Mutating a minibinder against the chaperone SycN

The target is the type III secretion chaperone SycN from Comamonas.

Target sequence: MSMEQALADLGHRIGIAALAPGPNDSLQLRFASGAALGVARQGEQVVVHLSEPVAAHEATVLLLRAMKRAALPEAGAAAIQPGLFSADGQDWLVLALRLAEQGLGARELEQAMQGLQTLLQRLRSD

Starting minibinder: MPEEYPAVETLSRTRDEEGTTTFVLRLENEDGDVLYLRVEIDEDQNVEVFRIDENGNVIEKDLEFEDVIRFRPGDDVRPNFLFAQ

Predicted structure:
């Protein structure tokens, strides 16, 4: 199943019509919280990423916390890759997962999104 | 003077049989200067940081995470994995 079909199926499940990648094989959704969810094809993989604004003076400490959380045994089944970047006039902490596009479905996308959100929520609870 | 980097990208994440998780990081500034780091986090949450070359060979050891990863806002510097390449 392709990323396009998996996104379309996910959109149907969550009530978002015409959920589809744009011209760069990517999709980004912004939430009222300021967080951003993205899905992008890269070769034979689909990258799911969740980003949230961070203060520049806290960014390195938060990155280390995210890496330590991603290294915990209960998070070990999901190969979450943290990062930092600047874009759109803001600084961002990003959490990303890579999935094989072959066999990808709406369930796998939703599970990836939930795993990223869970780690991000735990990071905020520290 | 330590370099400041507007982006930090994780290139890989692996875990060995002893439970140590290794991240390989790529830091790039707006001038195109690149720094590679290996960050090892064991089961007890102890952190070791190494500077490595692009082939993974250790150049420096006993680095402190917050001393070498000095984040500075850039104009629009994004890790490669966030957008299609």
């Amino acid at each position: 199943m392709s990323m396009e079909q998996a996104l379309a199926d996910l959109g149907h499940r969550i009530g978002i019509a015409a959920l589809a990648p744009g011209p760069n094989d990517s999709l980004q959704l912004r939430f009222a919280s300021g967080a951003a969810l993205g899905v992008a094809r890269q070769g034979e993989q689909v990258v799911v990423h969740l980003s949230e604004p961070v203060a520049a003076h806290e960014a390195t400490v938060l990155l280390l916390r995210a890496m330590k959380r991603a290294a915990l045994p209960e998070a070990g089944a999901a190969a979450i890759q943290p990062g930092l970047f600047s874009a759109d006039g803001q600084d961002w902490l990003v959490l990303a997962l890579r999935l094989a596009e072959q066999g990808l479905g709406a369930r796998e996308l939703e599970q990836a999104m939930q795993g990223l959100q869970t780690l991000l929520q735990r990071l905020r609870s520290d | 003077m330590p370099e400041e980097y507007p982006a930090v990208e994780t290139l890989s994440r692996t875990r060995d049989e002893e439970g140590t998780t290794t991240f390989v990081l790529r830091l790039e500034n707006e001038d195109g200067d690149v720094l590679y780091l290996r960050v090892e986090i064991d089961e007890d949450q102890n952190v070791e940081v190494f500077r490595i070359d692009e082939n993974g060979n250790v150049i420096e050891k006993d680095l402190e995470f917050e001393d070498v990863i000095r984040f500075r806002p850039g104009d629009d510097v994004r890790p490669n994995f966030l957008f299609a390449q």

Every structure and binding effect here is a computed estimate, and none was measured.

The first candidate was V47L/A84G. The binder's V47 lay against the target's helix residues L64 and K68, while A84 had no stable partner. Computed binding held level, so the starting design remained the running best. Leucine kept only the L64 contact, suggesting some leeway at this position.

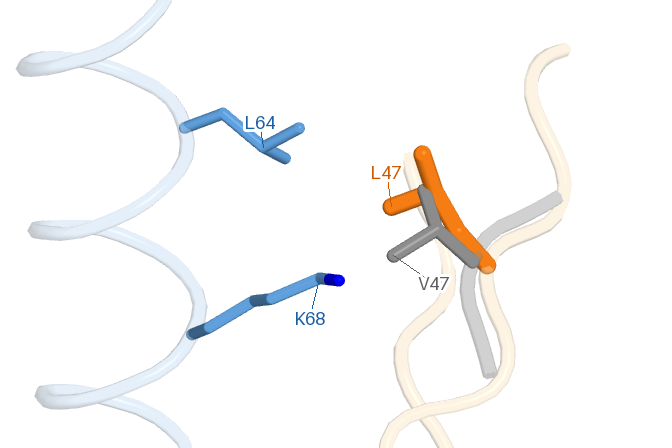
V47L near the target's L64 and K68, with the old side chain gray, the new one orange and target residues blue. The close-ups each come from a single predicted structure, whose polar contacts are dashed; the text counts only contacts that most of the models share.

F23V/F81N replaced two aromatics: F23 rested on the target's M67 and P82, and F81 on its V94. The modelled interface deteriorated sharply, and the pair was dropped. No reliable pose emerged. Lost hydrophobic bulk is a plausible cause, though neither mutation can be singled out.

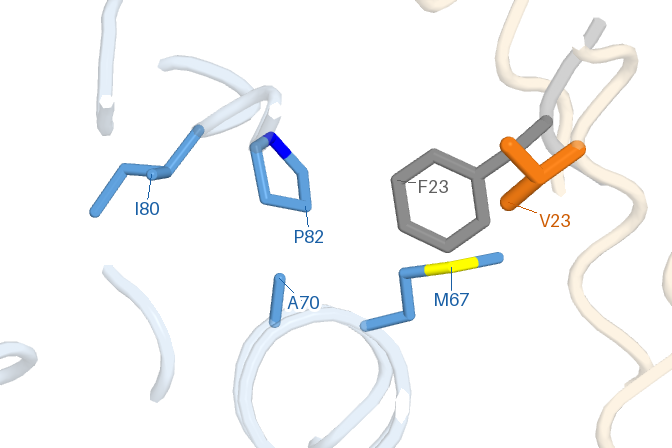
F23V with the target's M67, A70 and P82.

Next came P6K/R13V, both in the binder's first strand. P6 grazed the target's L84 through S86, and R13 touched its A79 and hydrogen-bonded to its A70 backbone. The pair was predicted to boost binding and became the running best. K6 stayed peripheral, while V13 packed against the target's A79 and Q81, and the binder's F23 gained the target's A70. Valine's preference for strands may have helped.

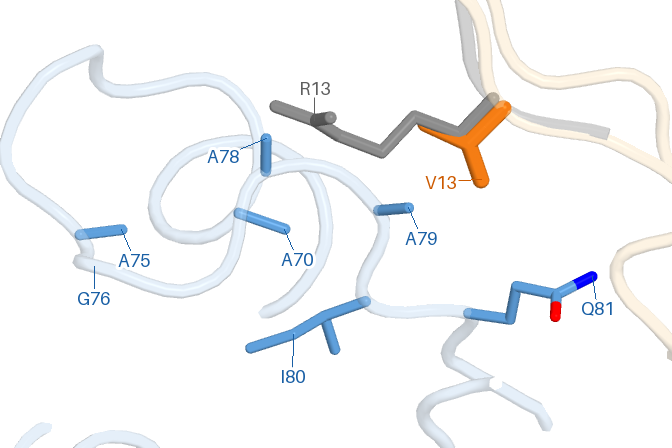
R13V beside the target's A70, A79 and Q81.

In A7S/N80P, the old residues only brushed the target, A7 at L84 and N80 at Q42. Computed binding went up, and both mutations were carried forward. The binder's S7 and E9 now met the target's F85, and its F81 reached the target's V47 and H49. Proline restricts the backbone and may have steadied the loop holding F81.

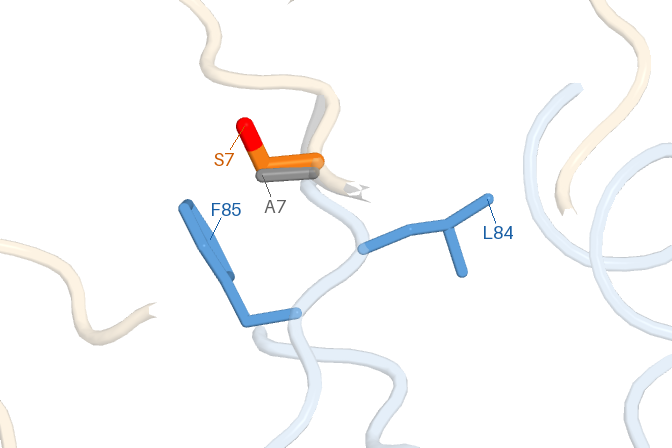
A7S next to the target's L84 and F85.

P79L/L82F altered the same loop, where P79 sat on the target's F85 and L82 on its H49. This candidate was predicted to bind more weakly and was set aside. L79 kept its partner and F82 moved onto the target's V94 and A96, but the binder's E9 and P73 lost contacts. Bulkier residues, or the loss of proline's stiffness, may have unsettled the fit.

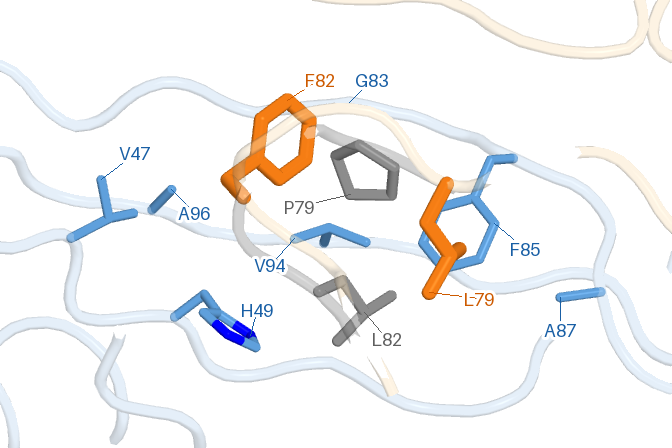
L82F and P79L near the target's H49, F85 and V94, with the old binder laid onto the new pose.

V8D/V77A changed two residues that paired backbone to backbone with a target strand. V8 bonded to L84 and packed on L63 and L84, and V77 bonded to S86. The combination was predicted to be very damaging and was discarded. D8 retained the backbone pairing but lost the packing, and A77 hardly reached S86. A carboxylate probably suits those target leucines poorly.

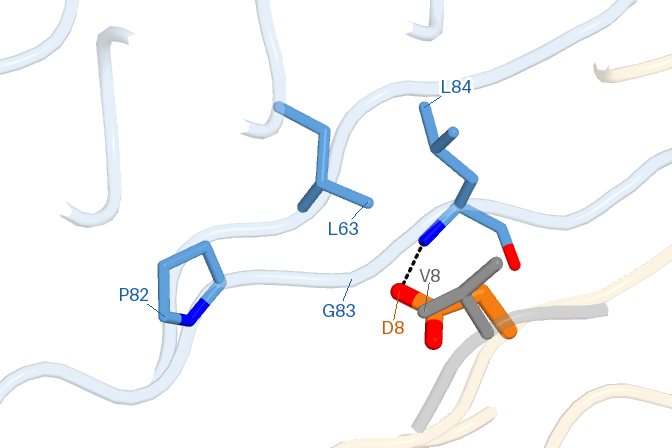
V8D with the target's L63 and L84.

Before V13S/F83L, the binder's V13 touched the target's A79 and Q81, and F83 touched its Q28 and A87. The mutations were predicted to be tolerated, without displacing the running best. S13 hydrogen-bonded to the target's A78 backbone and L83 had no lasting contact, so neither original side chain seems essential.

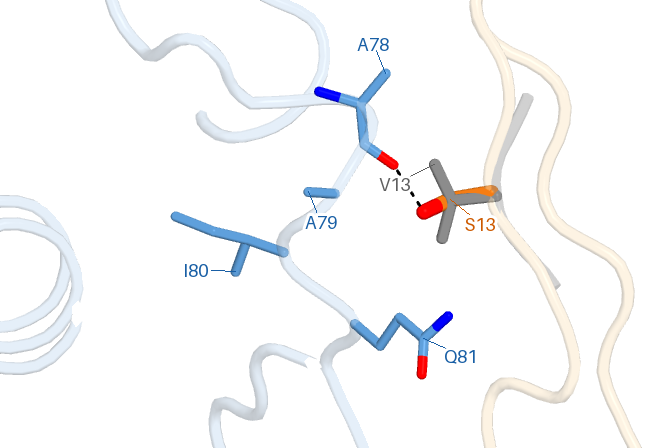
V13S near the target's A78, A79 and Q81.

L11F/I41V involved L11, which skimmed the target's Q81, and I41, which lay across its M67, K68 and A71. Computed binding went down, and neither mutation was kept. F11 remained marginal, while V41 no longer reached M67. Valine is one carbon shorter and may have left a gap against the helix.

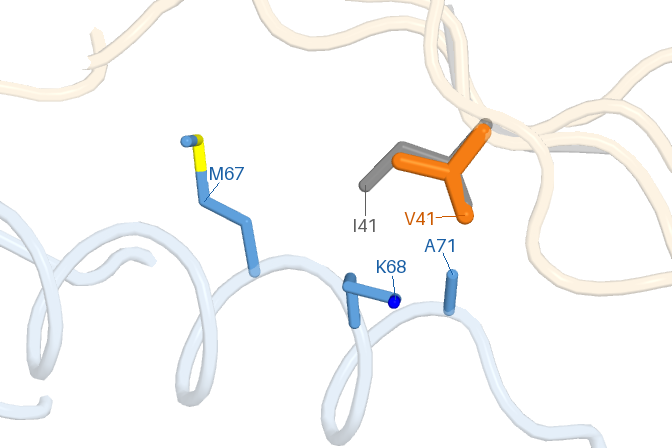
I41V against the target's M67, K68 and A71.

With D75Y/F81L, the residues replaced were D75, just brushing the target's S86, and F81, packed on its V47, H49 and V94. The modelled interface was about as good as before, and the running best stood. Y75 made little contact, and L81 merely grazed the target's Q42. F81 therefore looked more dispensable than its contacts implied.

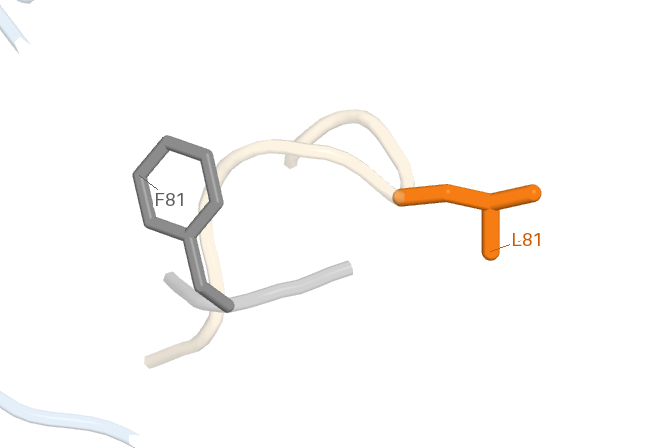
F81L with the old binder laid onto the new pose and no target residue close enough to draw.

V13Y/G74D followed. V13 rested on the target's A79 and Q81, and G74 lightly touched its S86. The pair was predicted to diminish binding greatly and was rejected. Y13 packed on the target's A70 and A79 and hydrogen-bonded to the A70 backbone, but D74 found no partner and neighboring P73 lost the target's A56 and D91. The loop may have needed glycine's flexibility, although tyrosine's bulk could also have been responsible.

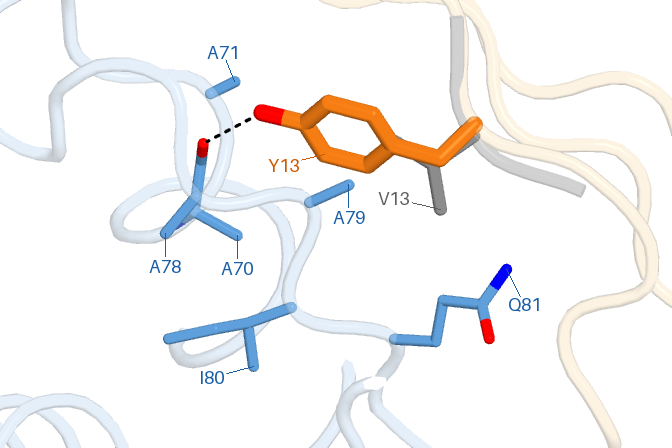
V13Y with the target's A70, A79 and Q81.

T10H/R15M changed two hydrogen-bonding residues: T10 bonded to the target's P82 backbone and packed on its Q81, and R15 bonded to its A71 backbone. Computed binding fell steeply, leaving the running best in place. H10 kept its bond and added the target's M67, but the binder's F23 lost the target's P82, perhaps through crowding. Methionine could not replace arginine's hydrogen bond.

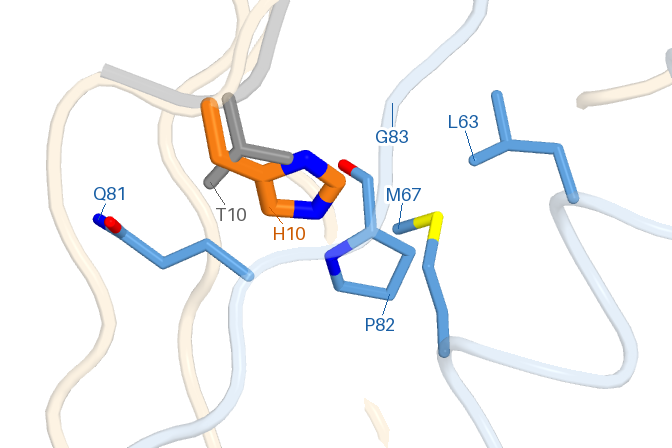
T10H among the target's M67, Q81 and P82.

V8S/F65Y added a hydroxyl at two hydrophobic positions. V8 touched the target's L63 and L84, while F65 covered its T60, L63, L64 and M67. The modelled interface deteriorated badly, and the pair was not retained. S8 kept only its backbone pairing. Y65 hydrogen-bonded to the target's T60 and L64 backbones but left L63. New polar bonds apparently could not make up for lost nonpolar packing.

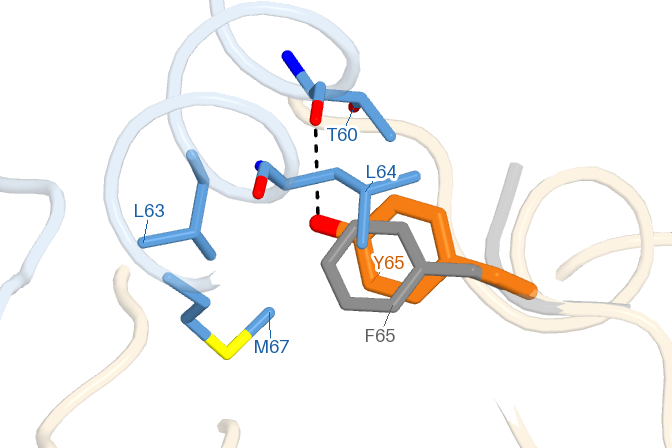
F65Y along the target's T60, L63, L64 and M67.

In M1S/I69V, M1 had no persistent target contact, and I69 packed on the target's T60 and shared a backbone hydrogen bond with it. The pair was predicted to be advantageous and became the running best. S1 stayed free and V69 kept both interactions. Elsewhere, the binder's L82 gained the target's V94, and its F71 lost the target's F85. These small shifts do not explain the gain.

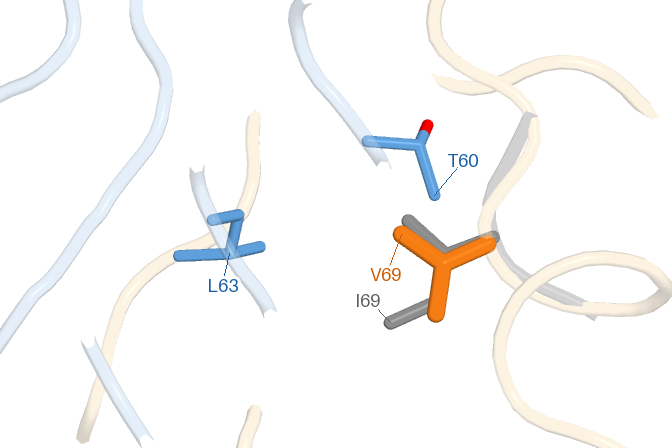
I69V beside the target's T60 and L63.

T10W/V77M enlarged T10, which sat on the target's Q81 and P82, and V77, which paired with its S86 backbone. This candidate was predicted to bind far more weakly and went no further. M77 preserved the pairing. W10 spread to the target's G83, V94 and A96 but lost the P82 hydrogen bond, and the binder's S7 and E9 left the target's F85. As with histidine, a large ring may have disturbed neighboring contacts.

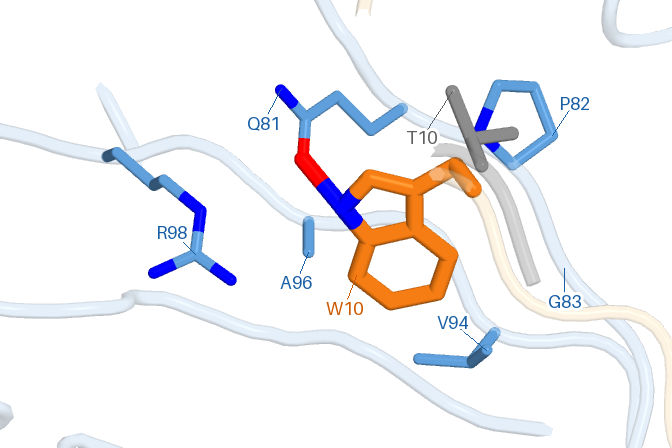
T10W with the target's Q81, P82, V94 and A96.

Then came R70N/F71I. R70 only skirted the target's T60, whereas F71 packed against its A59, L84 and D91. The modelled interface deteriorated, so the running best was unchanged. N70 stayed marginal, I71 lost D91, and the binder's V77 lost its pairing with the target's S86. The aromatic ring may have helped position the following loop.

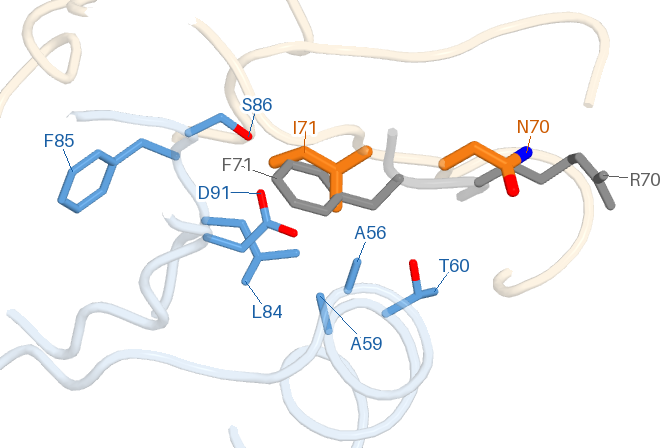
F71I and R70N near the target's A59, T60, L84 and D91.

R15S/E66M replaced R15, hydrogen-bonded to the target's A71 backbone, and E66, resting on its T60. The pair was predicted to be severely damaging and was dropped. The pose shifted, with M66 touching the target's T60 and L84, and S15 barely reaching its K68. Both substitutions for R15 lost the same bond, hinting that arginine's long reach mattered.

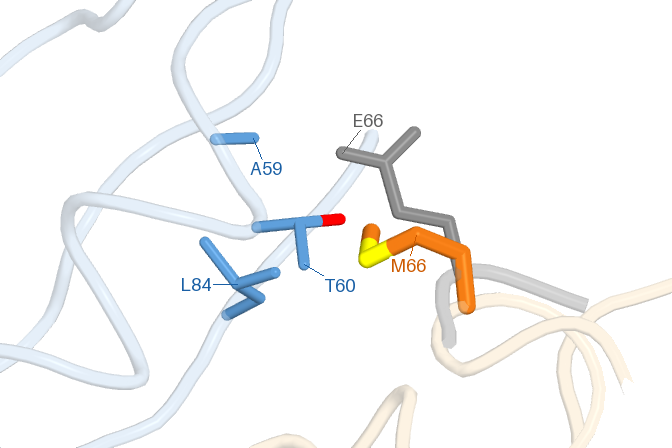
E66M near the target's A59, T60 and L84, with the old binder laid onto the new pose.

F65I/F81I removed two rings. F65 covered the target's helix from T60 to M67, and F81 by now touched its Q42, V47, H49, V94 and A96. Computed binding dropped heavily, and the running best stayed. I65 held only the target's L64, and I81 had no stable contact. Since leucine had been tolerated at 81, the reduced helix coverage at 65 is the likelier cause, though neither mutation was tested alone.

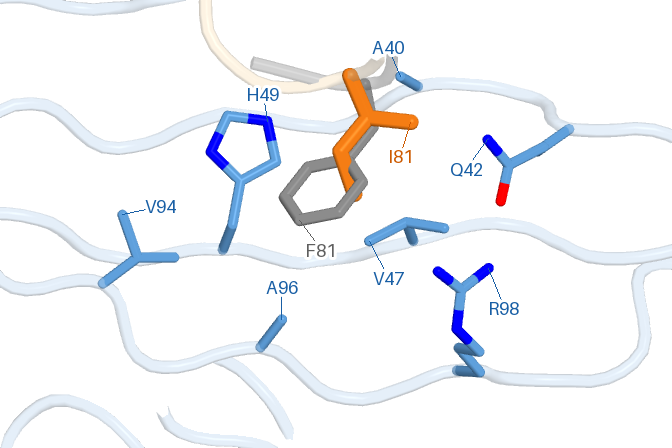
F81I with the target's Q42, V47, H49 and V94.

The best design overall carried M1S/P6K/A7S/R13V/I69V/N80P. It had a confidently modelled interface and was predicted to bind much more tightly than the starting design.

Final minibinder: SPEEYKSVETLSVTRDEEGTTTFVLRLENEDGDVLYLRVEIDEDQNVEVFRIDENGNVIEKDLEFEDVVRFRPGDDVRPPFLFAQ

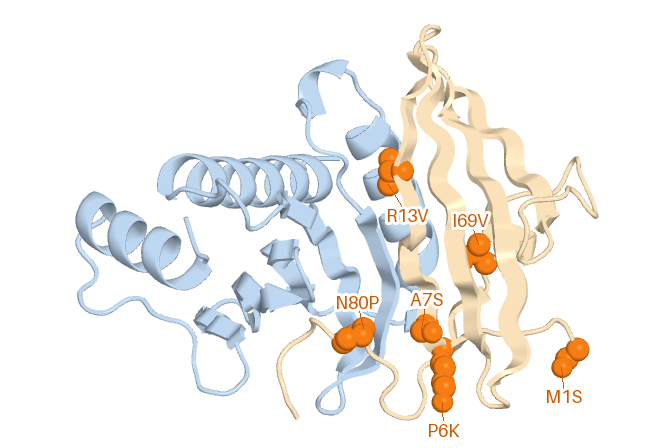
The final complex, with the target pale blue, the binder pale orange and the mutated side chains as orange spheres.

Because mutations came in pairs, individual preferences remain inferences. The predictions favor hydrophobic coverage of the target's helix around L63, L64 and M67, supplied by phenylalanine at binder positions 23 and 65 and isoleucine at 41. They also favor backbone pairing with the target's L84 and S86 through valines at 8 and 77, a compact threonine at 10 bonding to the target's P82, and arginine at 15 reaching its A71 backbone. F71 and a following loop with G74, P79 and P80 complete the preferred binder surface.

Binder positions 47, 81 and 83 accepted leucine, and 13 did well with a small residue. The predictions argue against polar side chains at 8, large rings at 10, a hydroxyl on the ring at 65, and trimming the side chains that cover the target's M67.